Antibody substitutions against a Paenibacillaceae cupin domain protein

A glycine sits in a strand of this cupin domain protein from Paenibacillaceae, with no side chain to screen its backbone from a binder. The site around it includes two arginines, a glutamate, a proline and several aliphatic residues. The binder is an antibody Fv, numbered sequentially along each chain. All structures and outcomes here are computational predictions, and none comes from an assay.

Target: MPRFDEWHASGPGIERKIFPPGETIMSMMAKLRAGAVGAAHSHPHEQLTFVVSGRLRLEMNGALSVAEAGEQFVIPGGAVHEVTALADTVVVETFTPLRADLLATIADDE

Starting binder: VH: QVQLVQSGAEVKKPGASVKVSCKAFGYTFTRHQMHWVRQAPGQGLEWVGWIITDAGVTNYAQKFQGRVTMTRDTSISTAYMELSRLRSDDTAVYYCARLIGGILAFDIWGQGTMVTVSS VL: DIQMTQSPSSVSASVGDRVTIACRASESLYKWLNWYQQRPGKAPQLLIYAASNLQSGVPSRFSGSGSGTDFTLTINSLQPEDFATYYCQQGGNVDATFGGGTKLEIK

Co-folded model of the target and the binder:
């Protein structure tokens, strides 16, 4: 099981590092190799996806949009979304409320 | 109807180049990666590379680096694979295949294009 | 590159038999392993994705299992139309690597 602050594979060509959560909000980083696809999914949580480096394409609501370094997507709760890395890409993803499903994947240190 | 239709068979001499086309029907071409996979007679499937059809970004298997070029024309929903400096062991059926990002698998394949390289 | 080892390379079986085909990856794929059926003279067709999910239209006699490095395809109650070659394919990286194939011959 992954630990907080450690990189772990989360999909084909994708690694993620989940940070310890705040009271109502949490973040993680993801590294995506060029061509990697974050498979289409949804969750009730509102999400911000900030591109640290690279280029990320978002498919949502039948539309495609692209974010480059320094740019960000807002993904409303419940929206089905899929991402594709158009270059080697690093993002920070932030969620509110807490993603209990993600936190449940974290190894218990004690 | 969702389908991929490829160009016809080619016969080439060693040292020549071949360009295979793959036209998409029934879906939005620019929303899916296109992969190319070949199969020599009596052999298994060998991945050649992919192109992200809207951005034109490519990635090739190391074996083909420097000899393969993948392109597309989004105005006619067509992907292309060009293989240069052909040799006899490039004789194969070349397939295009659509990657569906929601399942990370090749759900639709073209019918294949036989490329025969002989002197 | 991820190496995919598929076994057996061929198998002969009778209609109604149960057939199991194995695929092993050189690195963990988690669940990102797909299976394809290729009938003679035809393009491959997706059977199973992400280890165990049947593609739409695939008969329920096909099933997939496994995770990590070891995966299996099972065909219960083999039918004459199941004569084909079967390939596993790794989706654990941004490239795709296929197993060597298993030719299924119906007695």
């Amino acid at each position: 099981m992954p630990r907080f602050d450690e990189w772990h594979a989360s999909g084909p060509g994708i690694e993620r590092k989940i940070f310890p959560p705040g009271e109502t909000i949490m973040s993680m980083m993801a590294k995506l190799r060029a061509g990697a696809v974050g498979a289409a999914h949804s969750h009730p949580h509102e999400q911000l996806t900030f591109v640290v480096s690279g280029r990320l394409r978002l498919e949502m609501n039948g539309a495609l949009s692209v974010a480059e370094a320094g740019e960000q997507f807002v993904i409303p709760g419940g929206a089905v979304h899929e991402v594709t890395a158009l270059a080697d890409t690093v993002v920070v993803e932030t969620f509110t409320p807490l993603r209990a499903d993600l936190l449940a994947t974290i190894a218990d240190d004690e | 109807q969702v389908q991929l239709v490829q160009s016809g068979a080619e016969v080439k001499k060693p040292g020549a180049s071949v360009k295979v086309s793959c036209k998409a029907f029934g879906y939005t071409f620019t929303r899916h990666q296109m992969h190319w996979v070949r199969q020599a007679p009596g052999q298994g499937l060998e991945w050649v590379g992919w192109i992200i059809t809207d951005a034109g970004v490519t990635n090739y298997a190391q074996k083909f680096q420097g000899r393969v070029t993948m392109t597309r024309d989004t105005s006619i929903s067509t992907a292309y694979m060009e293989l240069s400096r052909l040799r006899s062991d490039d004789t194969a059926v070349y397939y295009c295949a659509r990657l569906i990002g929601g399942i990370l698998a090749f759900d639709i394949w073209g019918q294949g294009t036989m490329v025969t390289v002989s002197s | 590159d991820i190496q995919m080892t598929q076994s057996p390379s061929s198998v002969s079986a009778s209609v109604g038999d149960r057939v199991t085909i194995a695929c092993r990856a050189s690195e963990s794929l988690y669940k990102w392993l797909n299976w394809y059926q290729q009938r003679p003279g035809k393009a491959p067709q997706l059977l199973i994705y992400a280890a165990s999910n049947l593609q739409s239209g695939v008969p329920s006699r096909f099933s997939g299992s496994g995770s990590g490095t070891d995966f299996t395809l099972t065909i219960n109650s083999l039918q004459p139309e199941d004569f084909a070659t079967y390939y596993c394919q790794q989706g654990g990286n941004v490239d795709a690597t296929f197993g060597g194939g298993t030719k299924l011959e119906i007695k």

Each design makes one substitution in the running best, initially the starting binder. Only a substitution that improves predicted binding is carried forward.

What happens to binding when the binder carries heavy-chain Q33L?

Result: Binding probably deteriorates sharply. In CDR-H1, Gln33 hydrogen-bonds to the backbone of target Gly35. Leucine's side chain cannot make that bond, a likely reason for the loss, although the variant yields no reliable model of the complex.

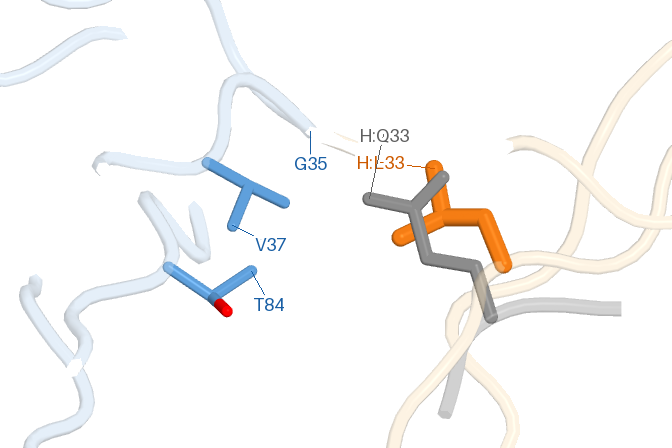
Heavy-chain Q33L, with the old side chain gray, the new one orange, and target Gly35, Val37 and Thr84 blue. Here and below, any dashes link polar atoms that lie close in one sampled model; the text counts only contacts that most of the models share.

Should we worry about binding with light-chain G91E?

Result: No, predicted binding is about the same. Gly91 in CDR-L3 only grazes target Pro12, and so does glutamate. The added charge appears to find no partner, and glycine stays.

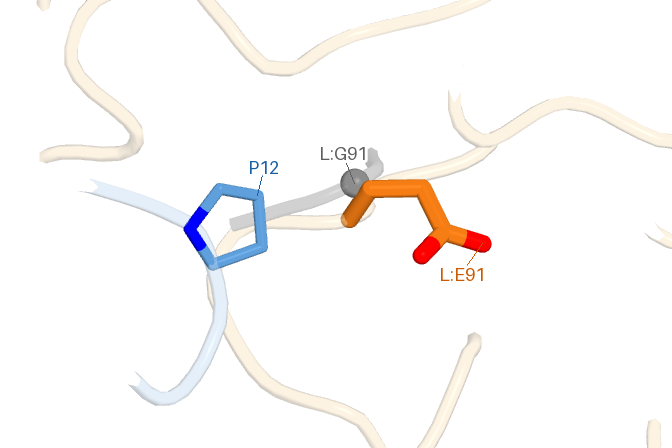
Light-chain G91E beside target Pro12.

What is the verdict on heavy-chain D54W?

Result: Unfavourable, with far weaker predicted binding. Asp54 in CDR-H2 lies against target Arg57 and forms a salt bridge with it. The tryptophan variant cannot be placed with confidence; lost charge, added bulk or both may be responsible.

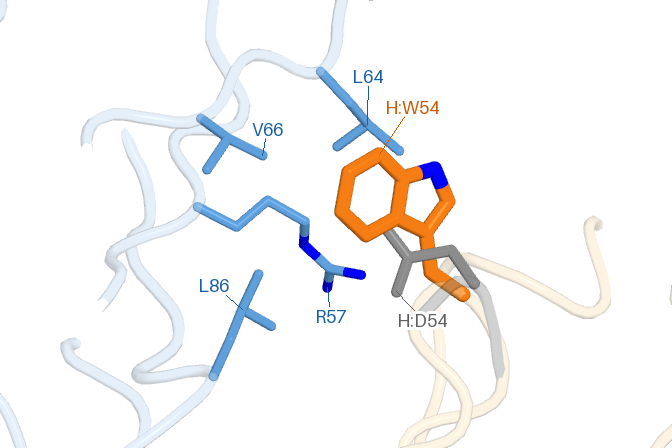
Heavy-chain D54W with target Arg57, Leu64, Val66 and Leu86.

Does heavy-chain W50I compromise binding relative to the running best?

Result: Yes, it is predicted to do so severely. Trp50 in CDR-H2 rests on target Ala34 and Gly35. A broad ring suits a surface with so little side chain, and isoleucine probably cannot cover it, though the new arrangement is uncertain.

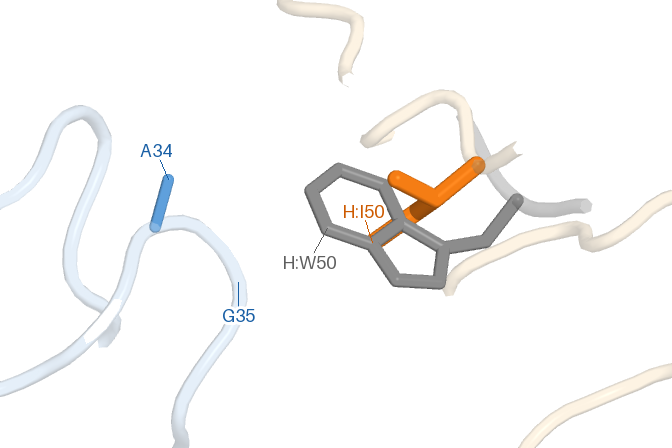
Heavy-chain W50I with target Ala34 and Gly35.

How does binding respond to heavy-chain I52W?

Result: Binding probably deteriorates greatly. Ile52 in CDR-H2 makes a hydrophobic contact with Leu86 in a target loop. Tryptophan is also hydrophobic but may be too large for the space, and no dependable bound structure emerges.

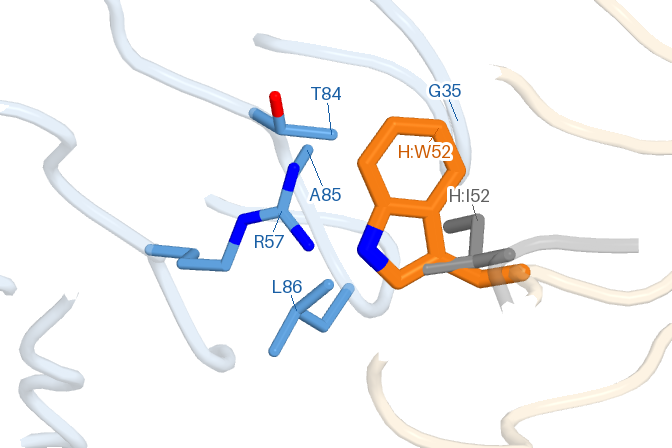
Heavy-chain I52W among target Gly35, Arg57, Thr84 and Leu86.

Is heavy-chain G101L cause for concern?

Result: Yes, binding is predicted to worsen greatly. Gly101 in CDR-H3 only brushes target Val37, Ala39 and Glu82, so lost contacts hardly explain this. Leucine gives no trustworthy complex; the loop may need glycine's small size or backbone freedom.

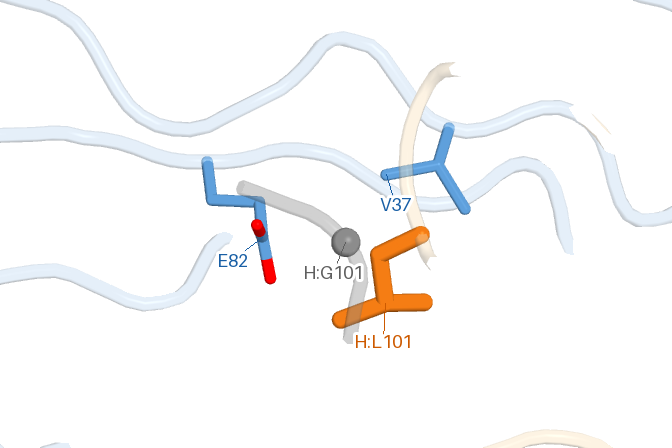
Heavy-chain G101L near target Val37 and Glu82.

What is the verdict on light-chain V94I?

Result: Unfavourable, with weaker predicted binding. Val94 in CDR-L3 nestles against target Arg33 and Ala36. Isoleucine adds just one carbon, yet the binder's placement becomes uncertain, which suggests a snug fit.

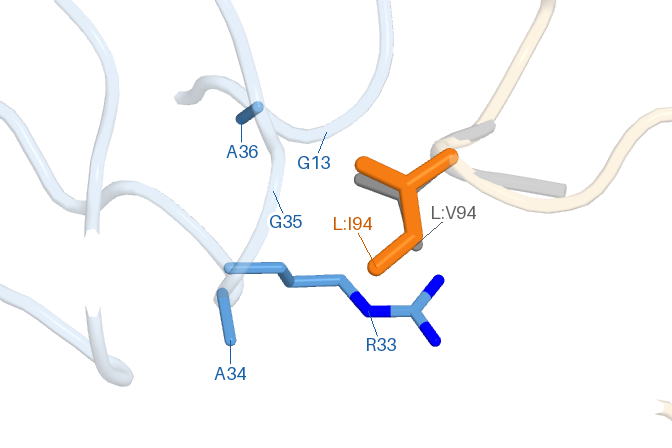
Light-chain V94I with target Gly13 and Arg33 to Ala36.

Does heavy-chain D54L compromise binding?

Result: Yes, modelled binding is far weaker. Leucine is close to aspartate in size but cannot form the salt bridge with target Arg57, and its contacts cannot be reliably assigned. Taken with D54W, this points to charge as the likely requirement.

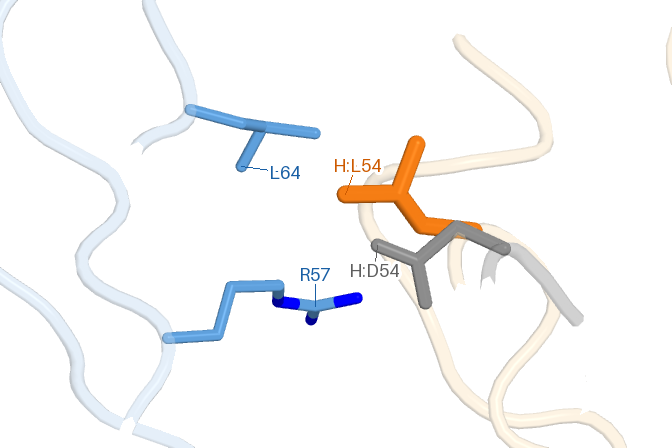
Heavy-chain D54L beside target Arg57 and Leu64.

What happens when the binder carries heavy-chain I52Y?

Result: Binding probably falls steeply. Where isoleucine meets target Leu86, tyrosine produces no convincing bound arrangement. Both aromatic replacements fare alike, suggesting that this spot needs a compact side chain.

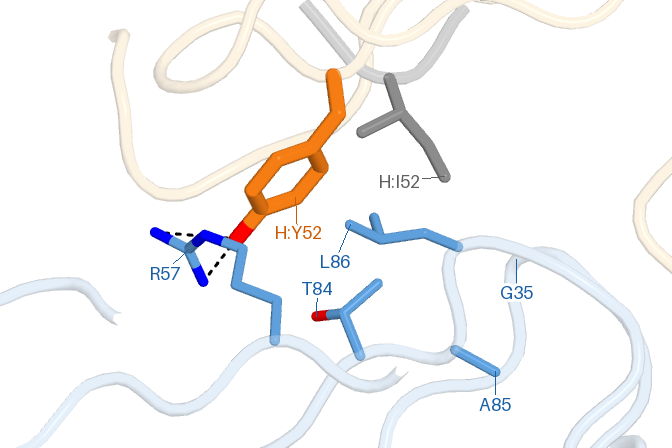
Heavy-chain I52Y among target Gly35, Arg57, Thr84 and Leu86.

Should we worry about heavy-chain G102A?

Result: No, it is expected to leave binding about level. Gly102 in CDR-H3 skims target Ala39, Ala40 and Glu82, while alanine skims Pro12 and Ala39. Elsewhere, heavy-chain Gln33 and light-chain Val94 gain packing against target Gly35, as does heavy-chain Asp54 against target Leu64. However, heavy-chain Arg31 loses its hydrogen bond to target Gly62, and heavy-chain Leu104 its packing with target Val37. These changes may cancel, and glycine stays.

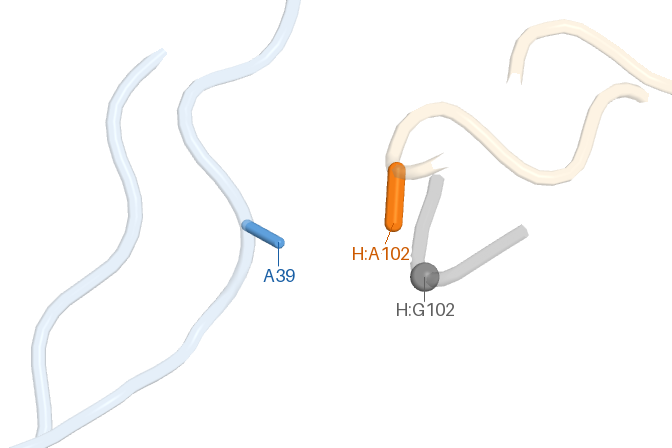
Heavy-chain G102A near target Ala39, with the old binder laid onto the new pose.

What is the verdict on heavy-chain Q33S?

Result: Unfavourable, with much weaker computed binding. Serine is polar but probably too short to reach the target Gly35 backbone as glutamine does, though no reliable structure confirms this. With Q33L, it suggests that both reach and hydrogen bonding matter.

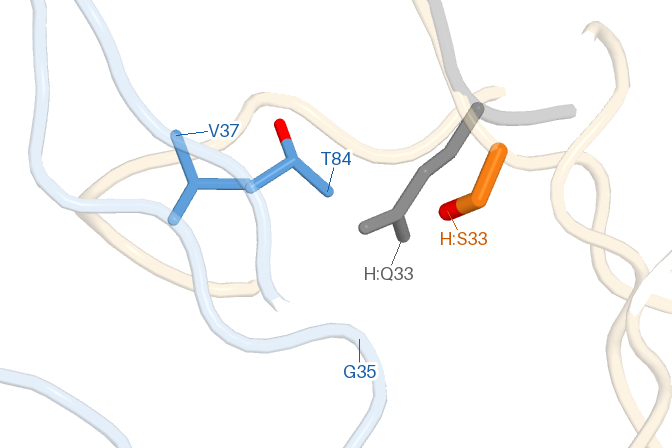
Heavy-chain Q33S with target Gly35, Val37 and Thr84.

Does heavy-chain R31Y compromise binding relative to the running best?

Result: No, it is a predicted improvement. Arg31 in CDR-H1 lies against target Glu59, forms a salt bridge with it and hydrogen-bonds to the Gly62 backbone. Tyrosine gives up the salt bridge, keeps the other contacts and adds packing against target Leu64. Covering that hydrophobic strand residue may outweigh the lost charge pair. This design becomes the running best.

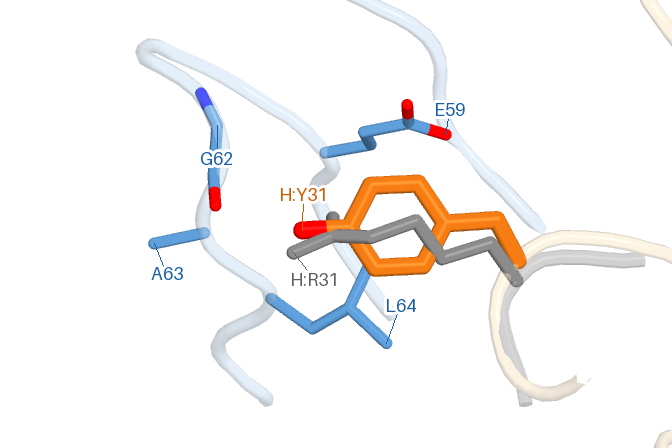
Heavy-chain R31Y with target Glu59, Gly62, Ala63 and Leu64.

How does binding respond to light-chain N93D?

Result: Binding probably improves. Asn93 in CDR-L3 hydrogen-bonds to Arg33 in a target loop. Aspartate has nearly the same shape and turns that contact into a salt bridge, the likely source of the gain. Heavy-chain Tyr31 also settles against target Gly62. N93D joins R31Y in the running best.

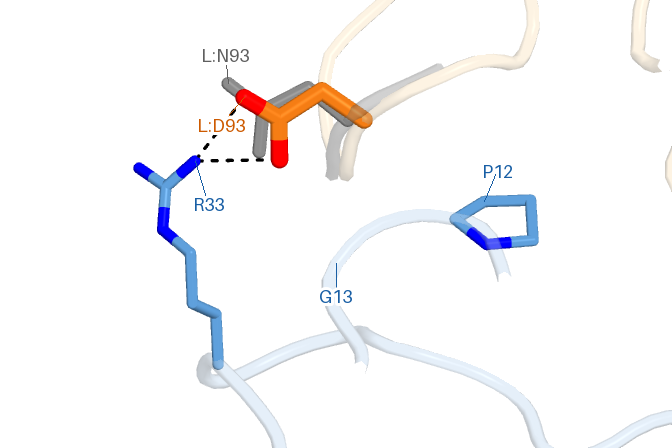
Light-chain N93D with target Pro12, Gly13 and Arg33.

Is light-chain V94Y cause for concern?

Result: Yes, binding is predicted to worsen drastically. Valine now fits against target Arg33, Gly35 and Ala36, whereas the tyrosine variant has no well-defined placement. The penalty exceeds that for the smaller isoleucine, consistent with crowding.

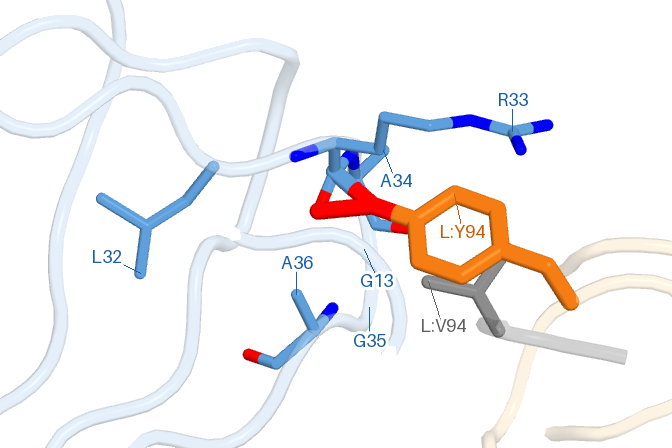
Light-chain V94Y with target Gly13 and Leu32 to Ala36.

What is the verdict on light-chain G91P?

Result: Unfavourable, with far weaker predicted binding. Glycine's faint contact with target Pro12 does not explain this, and the proline complex is too uncertain to read. Since glutamate is tolerated here, proline's constrained backbone may be distorting CDR-L3.

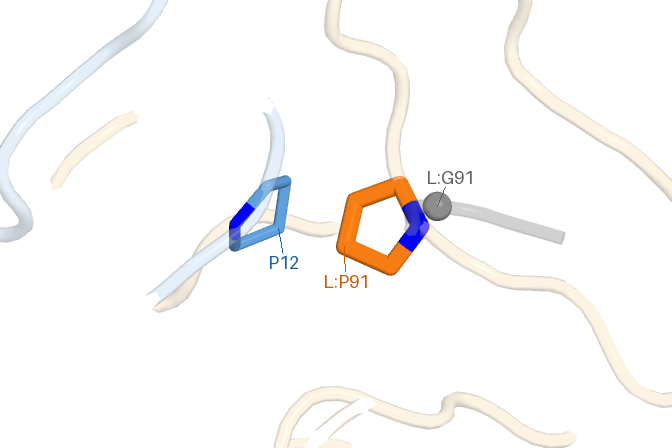
Light-chain G91P beside target Pro12.

Does heavy-chain L104N compromise binding?

Result: No, modelled binding improves. Leu104 in CDR-H3 lies against target Pro12, Val37 and Ala39, and asparagine keeps only Pro12. Heavy-chain Tyr31 also loses its packing against target Gly62, so the contacts do not explain the gain. L104N is carried into the running best.

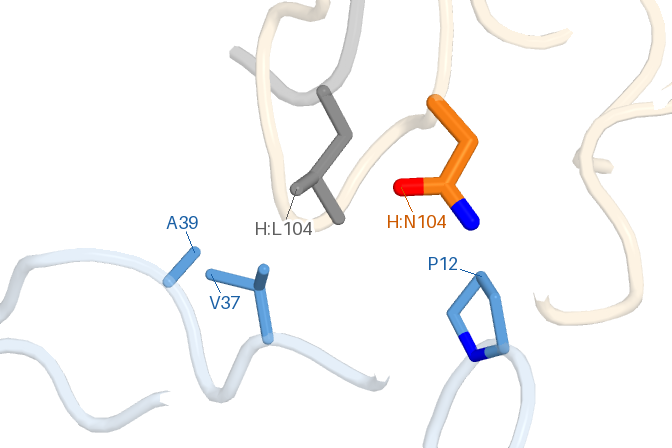
Heavy-chain L104N with target Pro12, Val37 and Ala39.

What happens when the binder carries light-chain D93L?

Result: Binding probably deteriorates. The salt bridge with target Arg33 disappears, and leucine merely grazes target Pro12 and Gly13. Aspartate outranks both asparagine and leucine, presumably because of its charge, and is retained.

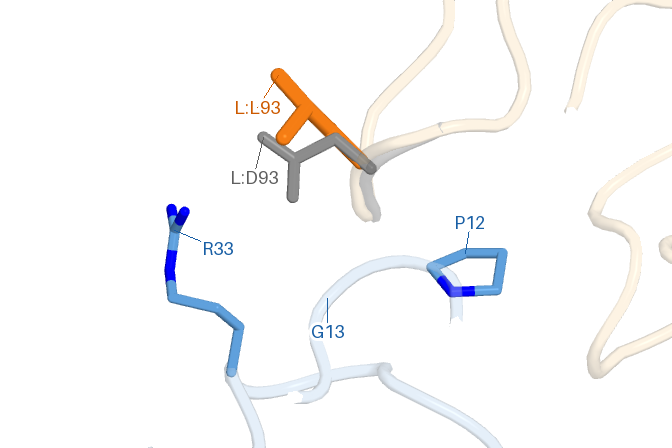
Light-chain D93L with target Pro12, Gly13 and Arg33.

Should we worry about heavy-chain Y31R?

Result: No, predicted binding stays about level. Arginine restores the salt bridge with target Glu59 and keeps the hydrogen bond to the Gly62 backbone, but loses the one tyrosine now makes to the Ala63 backbone. Both side chains lie against target Glu59 and Leu64. Arginine lacks that Leu64 packing in the starting binder, which may explain why tyrosine leads there and only ties here. Tyrosine stays.

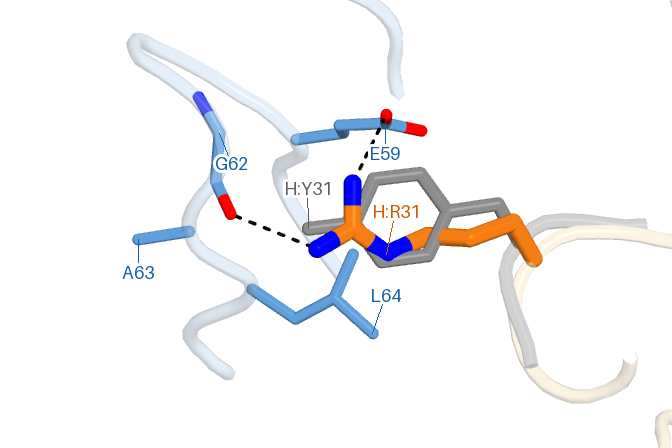
Heavy-chain Y31R with target Glu59, Gly62, Ala63 and Leu64.

The best design overall carries heavy-chain R31Y+L104N and light-chain N93D. It is predicted to bind far better than the starting binder, and its interface is modelled with confidence.

Final binder: VH: QVQLVQSGAEVKKPGASVKVSCKAFGYTFTYHQMHWVRQAPGQGLEWVGWIITDAGVTNYAQKFQGRVTMTRDTSISTAYMELSRLRSDDTAVYYCARLIGGINAFDIWGQGTMVTVSS VL: DIQMTQSPSSVSASVGDRVTIACRASESLYKWLNWYQQRPGKAPQLLIYAASNLQSGVPSRFSGSGSGTDFTLTINSLQPEDFATYYCQQGGDVDATFGGGTKLEIK

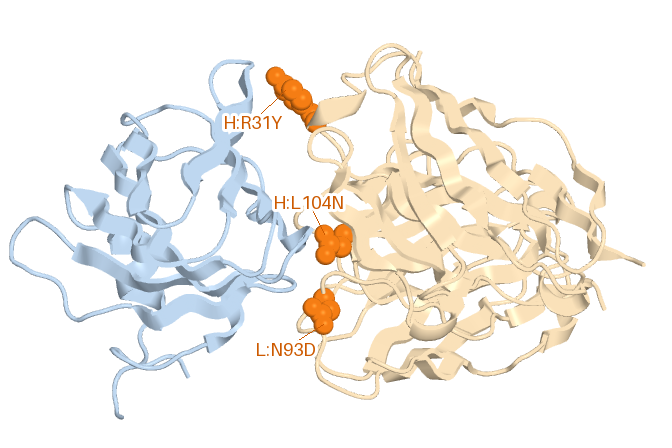
The final complex, with the target pale blue, the binder pale orange and the side chains that differ from the start as orange spheres.

Against this target, the predictions favour a close fit along Arg33 to Ala36. Heavy-chain Gln33 supplies a long polar side chain for the target Gly35 backbone, heavy-chain Trp50 a broad ring over target Ala34 and Gly35, and light-chain Val94 a small branched group beside target Arg33 and Ala36. They also favour an acidic partner for each of two target arginines: heavy-chain Asp54 for Arg57 and light-chain Asp93 for Arg33.

Target Leu86 is met by the compact heavy-chain Ile52 and Ala55. Heavy-chain position 31 does best when it spans target Glu59 and Leu64 and bonds to the nearby backbone, which tyrosine and arginine both manage in the final background. Target Pro12 is met by light-chain Trp32, which is not varied, and by heavy-chain position 104, where asparagine is preferred to leucine.

In the heavy chain, the predictions argue against leucine or serine at 33, isoleucine at 50, aromatic rings at 52, loss of the charge at 54 and a bulky residue at 101. In the light chain, they argue against proline at 91, a neutral residue at 93 and side chains larger than valine at 94.